User: How can a helical binder cover exposed hydrophobic groups while satisfying the charged and polar groups around them? The target is a response regulatory domain-containing protein from Chloroflexota.

Target: MAIPTDTRVLIIDDNSGDASVLQKLLGRMDLAYDVLYDTRTLFDDLARVPKPNVVFLDLEIPGTNGYEVLTIIRSIPDFDGVPVVAYTANSAEMVNCQRAGFHSFMGKPIRSSDFASNLERILNNDPVWEVR

Starting minibinder: SPEELEREVEELMRRDPANMDLEEIRRMQARAYHLAIASSGAAYERYKRLTLILVRLKQRAEEAQRRAAERQ

Folding the sequences together gives this model.
Amino acid sequence: MAIPTDTRVLIIDDNSGDASVLQKLLGRMDLAYDVLYDTRTLFDDLARVPKPNVVFLDLEIPGTNGYEVLTIIRSIPDFDGVPVVAYTANSAEMVNCQRAGFHSFMGKPIRSSDFASNLERILNNDPVWEVR
Amino acid sequence: SPEELEREVEELMRRDPANMDLEEIRRMQARAYHLAIASSGAAYERYKRLTLILVRLKQRAEEAQRRAAERQ
Repeated sequence: MAIPTDTRVLIIDDNSGDASVLQKLLGRMDLAYDVLYDTRTLFDDLARVPKPNVVFLDLEIPGTNGYEVLTIIRSIPDFDGVPVVAYTANSAEMVNCQRAGFHSFMGKPIRSSDFASNLERILNNDPVWEVR
Repeated sequence: SPEELEREVEELMRRDPANMDLEEIRRMQARAYHLAIASSGAAYERYKRLTLILVRLKQRAEEAQRRAAERQ
């Protein structure tokens, strides 16, 4: 297993159903996670969460510009170098995500069979750019 | 003070992005962030805004410097 047991994941997703899928996958791997269900106070919220090793950002949060969220994450010194993964059902966003500086891209639905290996790659700075 | 940091950022923004010191921007960004979380009210909002401006400036400087290197 190349994924350290002290790995911590941050999920930013307003859909509790989608966040629950990631939480279950992470739980099976015994990995710690935090969830932020909205972005209205993101700057403040990020200052209070434990430093993650990876961030999963849903691009389909209504009223939220995911690229602006990426800028906010980049503004936090403790998040410097932390990979930010876009995850979305909208595969058309892949090119824009690459240009904006997302580390990786994963299409919804997230498959349990692929998730552990994809997470391992991301944590070892090996980008994942997968459309489903 | 917010006024002092705002002046420093304005001066930095006048420079050519291709010639900006990326580490200077990073240090100023971290300083703005730490001042924001130690502040409240109007000072907090001003430092927060400066933090976000600086991260965007660093991105522009990185892009400008990458493009300059590609032309070599």

Advisor: It needs both close packing and polar partners. Initially, binder Y33 lies against target F43, I76 and P77, while binder Q29 and Y44 make hydrogen bonds. All structures and binding effects here are computed from modelled interfaces, not measured.

User: Does A30W with Y33T weaken binding?

Advisor: Yes, it is predicted to. Binder A30 only grazes target P77, but Y33 covers a hydrophobic patch that threonine is probably too short to span. The variant has no reliable pose, and neither substitution can be blamed alone.

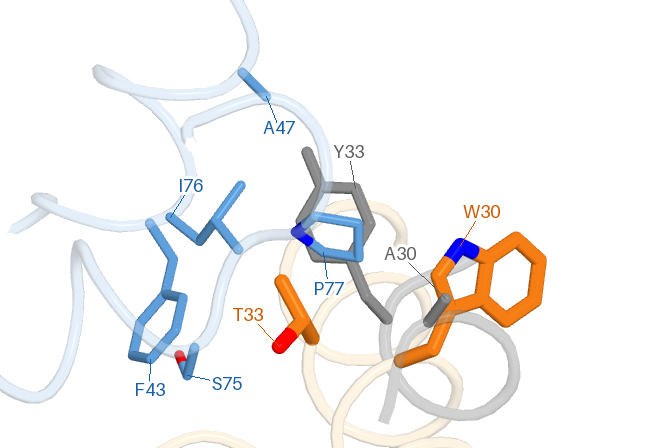
A30W and Y33T near target F43, I76 and P77, with old side chains gray, new ones orange and target residues blue. The close-ups each come from a single predicted structure, whose polar contacts are dashed; the description keeps to bonds found in a majority of the models.

User: What happens to binding in the K48L, L52I variant?

Advisor: It likely goes down. In the binder's third helix, K48 originally rests on target F43, and L52 on target I72. Both replacements are hydrophobic, but their placement is uncertain, leaving the loss unexplained.

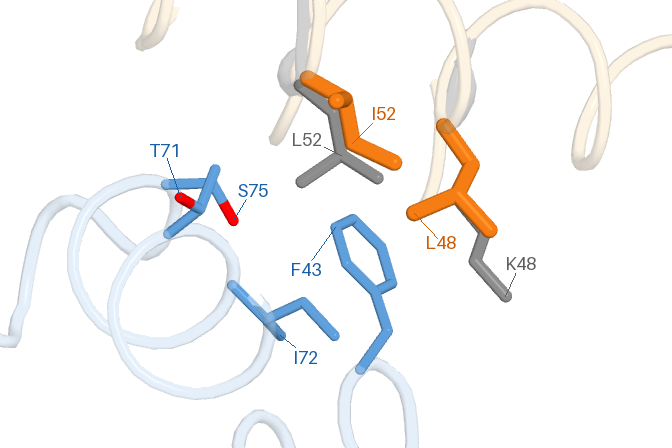
K48L and L52I, overlaid on the earlier pose, near target F43 and I72.

User: What's the binding verdict on A30F with K48G?

Advisor: Unfavorable: weaker predicted binding. Phenylalanine adds bulk near target P77, while glycine removes the side chain touching target F43 and may destabilize the helix. No dependable pose emerges, and either could be responsible.

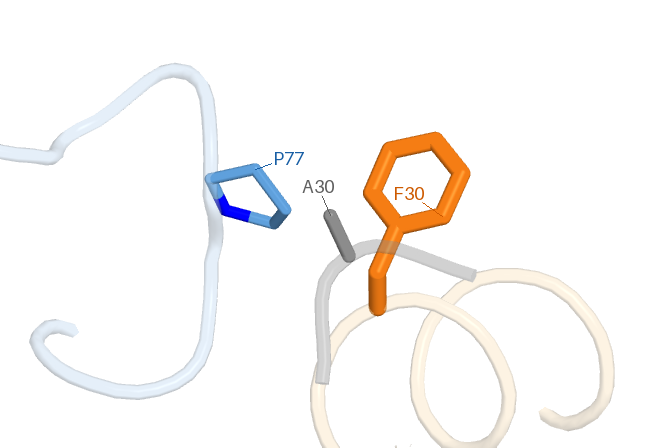
A30F beside target P77.

User: Is binding enhanced by Y33G?

Advisor: No, it is predicted to be greatly diminished. The binder's second helix loses the ring covering target F43, I76 and P77, and no convincing pose remains. This lone substitution suggests that the ring is an anchor.

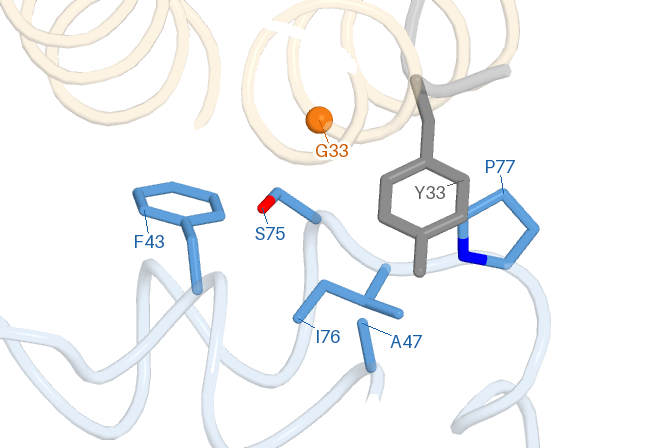
Y33G near target F43, I76 and P77.

User: If the A36V, L52V variant were made, would it lose grip?

Advisor: Yes, its grip is expected to loosen. Binder A36 has no stable contact, while L52 meets target I72. Valine suits helices less well than either, which may matter, but the new contacts are uncertain. The starting sequence remains the best design so far.

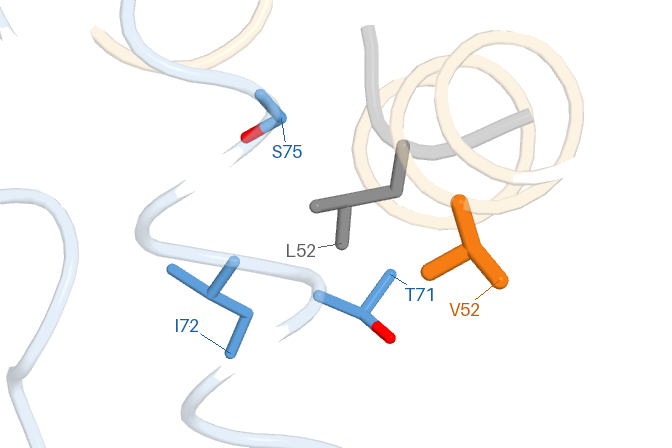
L52V near target T71, I72 and S75.

User: Tighter or looser binding after Q59F?

Advisor: Much tighter, by prediction. Glutamine has no lasting contact, whereas phenylalanine reaches from the third helix onto target A100 and G101. These small residues plausibly let a flat ring approach closely. Binder L52 also gains target T71, while binder T51 leaves target F43. Q59F is carried forward.

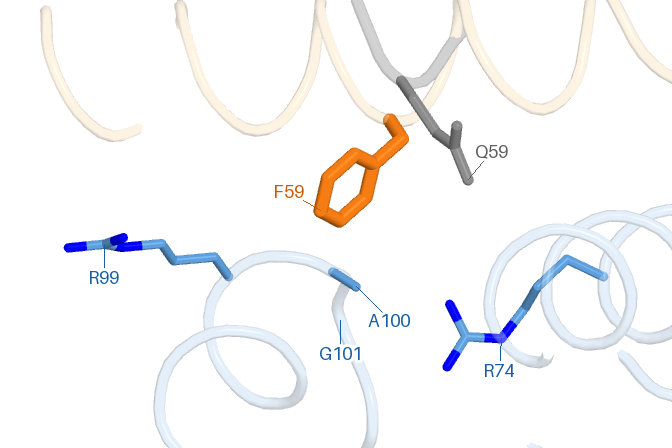
Q59F near target R74, R99, A100 and G101.

User: Does Q29L with R56A weaken binding?

Advisor: Yes, in the model. Leucine touches target S75 but cannot make glutamine's hydrogen bond to the target R74 backbone, and alanine loses arginine's contact with target T71. The binder shifts, and new polar contacts with target D78 and D44 apparently fail to compensate.

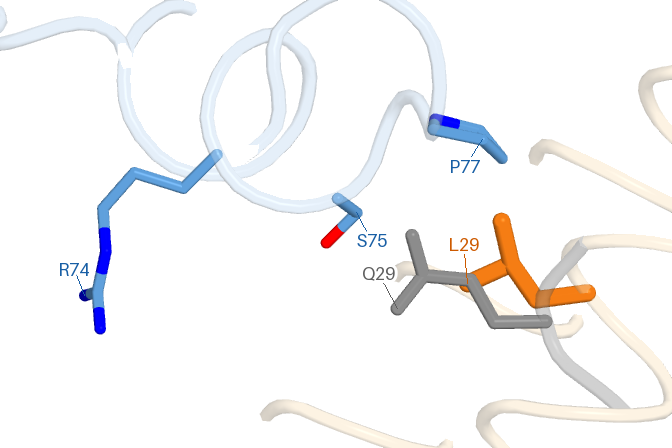
Q29L near target R74, S75 and P77.

User: What happens to binding with Y44H and V55A?

Advisor: It likely goes up. Histidine keeps tyrosine's hydrogen bond to target D44 but not its packing on F43. Alanine retains target S75 while releasing T71 and R74. Binder Q29 gains a hydrogen bond to the target S75 backbone, and binder T51 regains target F43. Smaller side chains may let the helices settle better. Both are kept, their separate effects unknown.

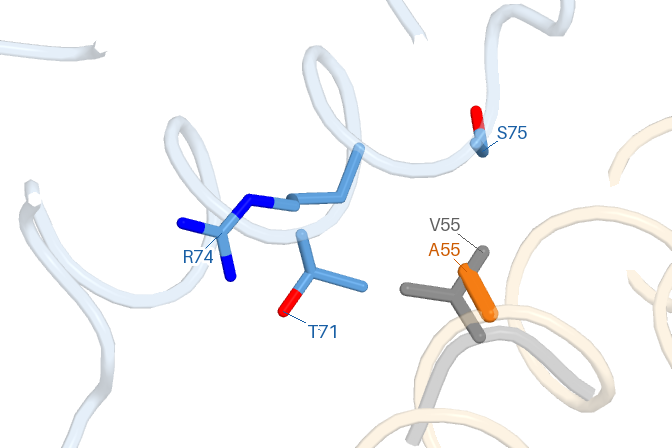
V55A near target T71, R74 and S75.

User: What's the verdict on Y33F with H44Q?

Advisor: Unfavorable: weaker computed binding. Phenylalanine preserves the ring's packing and adds target A47, but glutamine loses the hydrogen bond to target D44. Binder Q29 also loses its bond to target S75. Those polar losses may outweigh the added contacts.

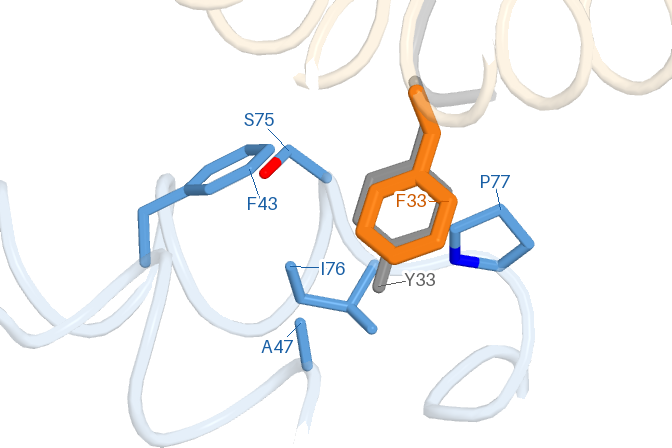
Y33F near target F43, A47, I76 and P77.

User: Is binding enhanced by I37W with F59V?

Advisor: No, it is predicted to fall sharply. Binder I37 only brushes target A47, whereas tryptophan covers F43, D44 and A47. However, valine gives up target A100 and G101, and binder H44 loses its hydrogen bond. Removing the F59 ring is a plausible cause, though this pair cannot isolate it.

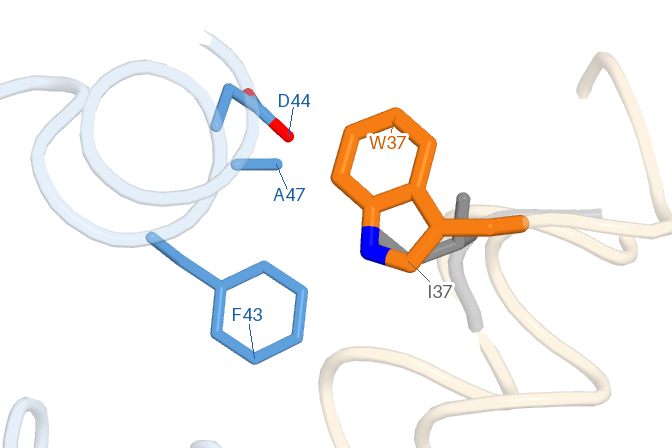
I37W near target F43, D44 and A47.

User: Would the K58R variant lose grip on the target?

Advisor: No, its grip is expected to tighten. Both side chains form a salt bridge from the third helix to D80 in a target loop, so the contacts alone don't explain the gain. Arginine's broad guanidinium group may pair better with the carboxylate. K58R joins the best design so far.

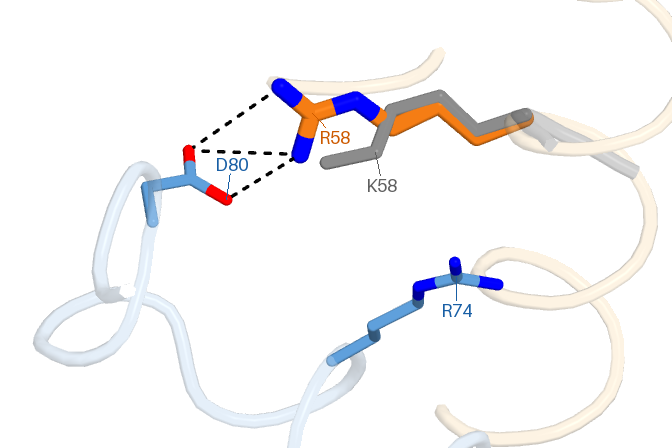
K58R near target R74 and D80.

User: Tighter or looser after R58N?

Advisor: Much looser, by prediction. Short, neutral asparagine loses the salt bridge to target D80. Binder L52 also leaves target F43, and binder F59 leaves target R74 and G101, suggesting that the charge pair supports packing elsewhere.

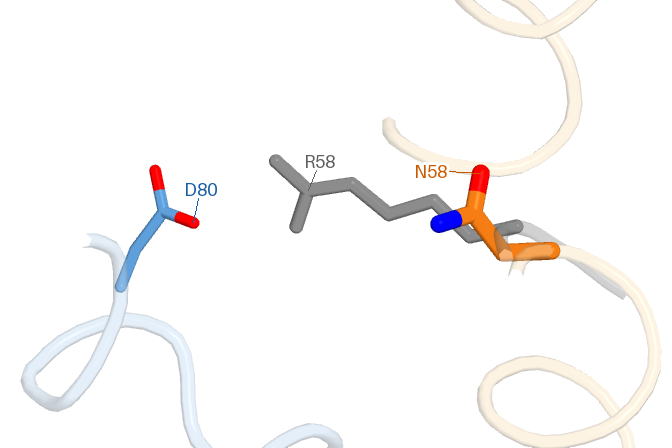
R58N beside target D80.

User: Does F59Q weaken binding?

Advisor: Yes, the predicted loss is large. Phenylalanine lies against target R74, A100 and G101, while the restored glutamine merely skims R74 and A100. A flexible, polar side chain seems a poor substitute for the ring, so F59 stays.

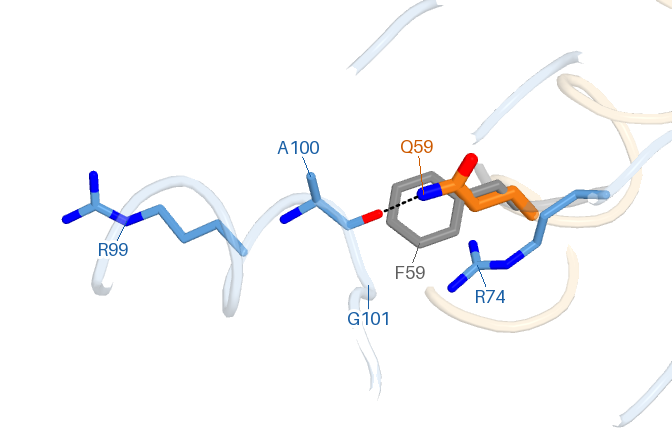
F59Q near target R74, A100 and G101.

User: What happens to binding in the L5T variant?

Advisor: It likely stays put. This position lies in the binder's first helix, where neither side chain makes a lasting target contact. L5 is retained.

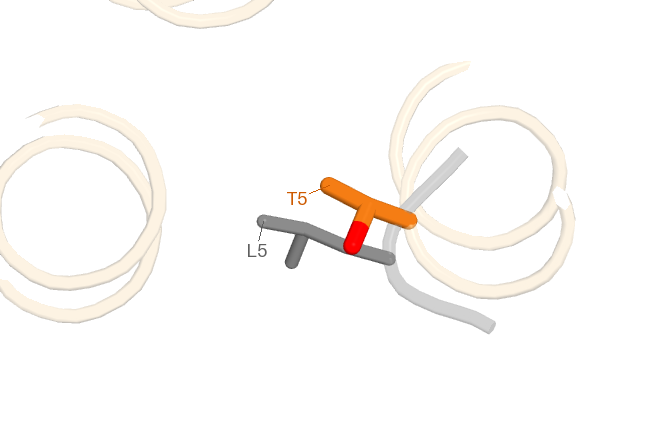
L5T, with no target residue close enough to draw.

User: What's the verdict on L52I alone?

Advisor: Indifferent: no real predicted change. Both isomers touch target F43 and I72, and L52 stays. This tolerance points toward K48L as the trouble in the earlier pair, although the surrounding design has since changed.

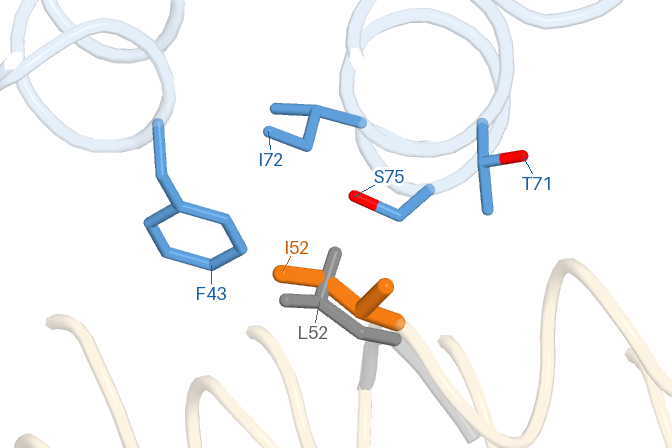
L52I near target F43 and I72.

User: Is binding enhanced by A30S?

Advisor: No, it is essentially unaltered in the model. Alanine rests against target P77 and serine only grazes it, so this contact seems to contribute little. A30 is retained.

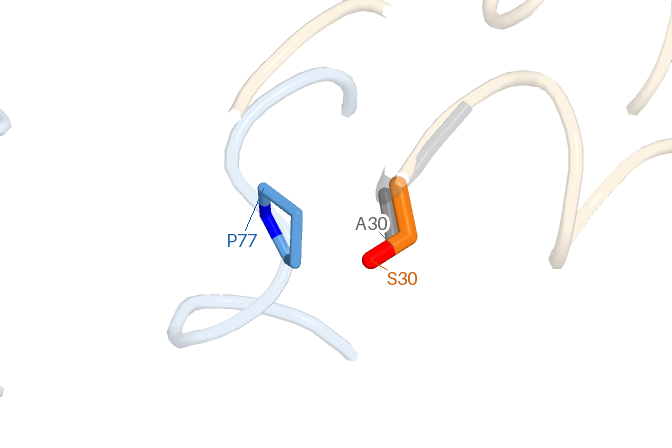
A30S beside target P77.

User: Which design is best overall?

Advisor: The one carrying Y44H, V55A, K58R and Q59F. Its interface is confidently modelled, and its predicted binding is far stronger than the starting design's.

Final sequence: SPEELEREVEELMRRDPANMDLEEIRRMQARAYHLAIASSGAAHERYKRLTLILARLRFRAEEAQRRAAERQ

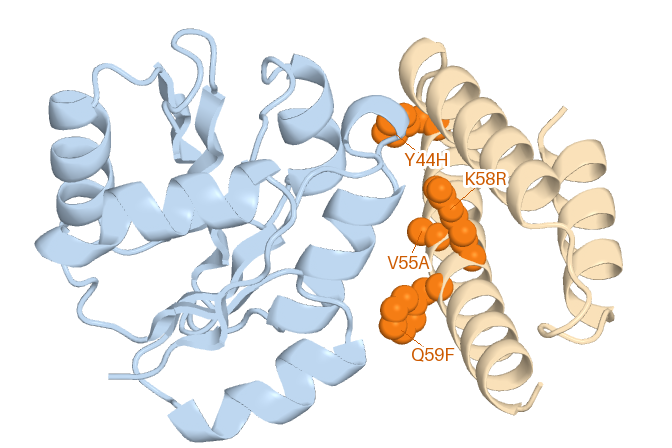
The final complex, with the target pale blue, the binder pale orange and the substituted side chains as orange spheres.

User: What does this target want from a binder?

Advisor: The predictions favor two aromatic anchors: binder Y33 on target F43, I76 and P77, and binder F59 on target R74, A100 and G101. They also favor a long, positive side chain at binder position 58 facing target D80, with arginine ahead of lysine.

Paired substitutions give less certain support to hydrogen bonds from binder Q29 to the target R74 and S75 backbone and from binder H44 to target D44, to binder K48 against target F43, and to a small residue at binder position 55. Binder position 52 accepts leucine or isoleucine, and position 30 alanine or serine.

The predictions argue against removing either ring, putting a short, neutral residue opposite target D80, or trading hydrogen bonds for extra hydrophobic contact.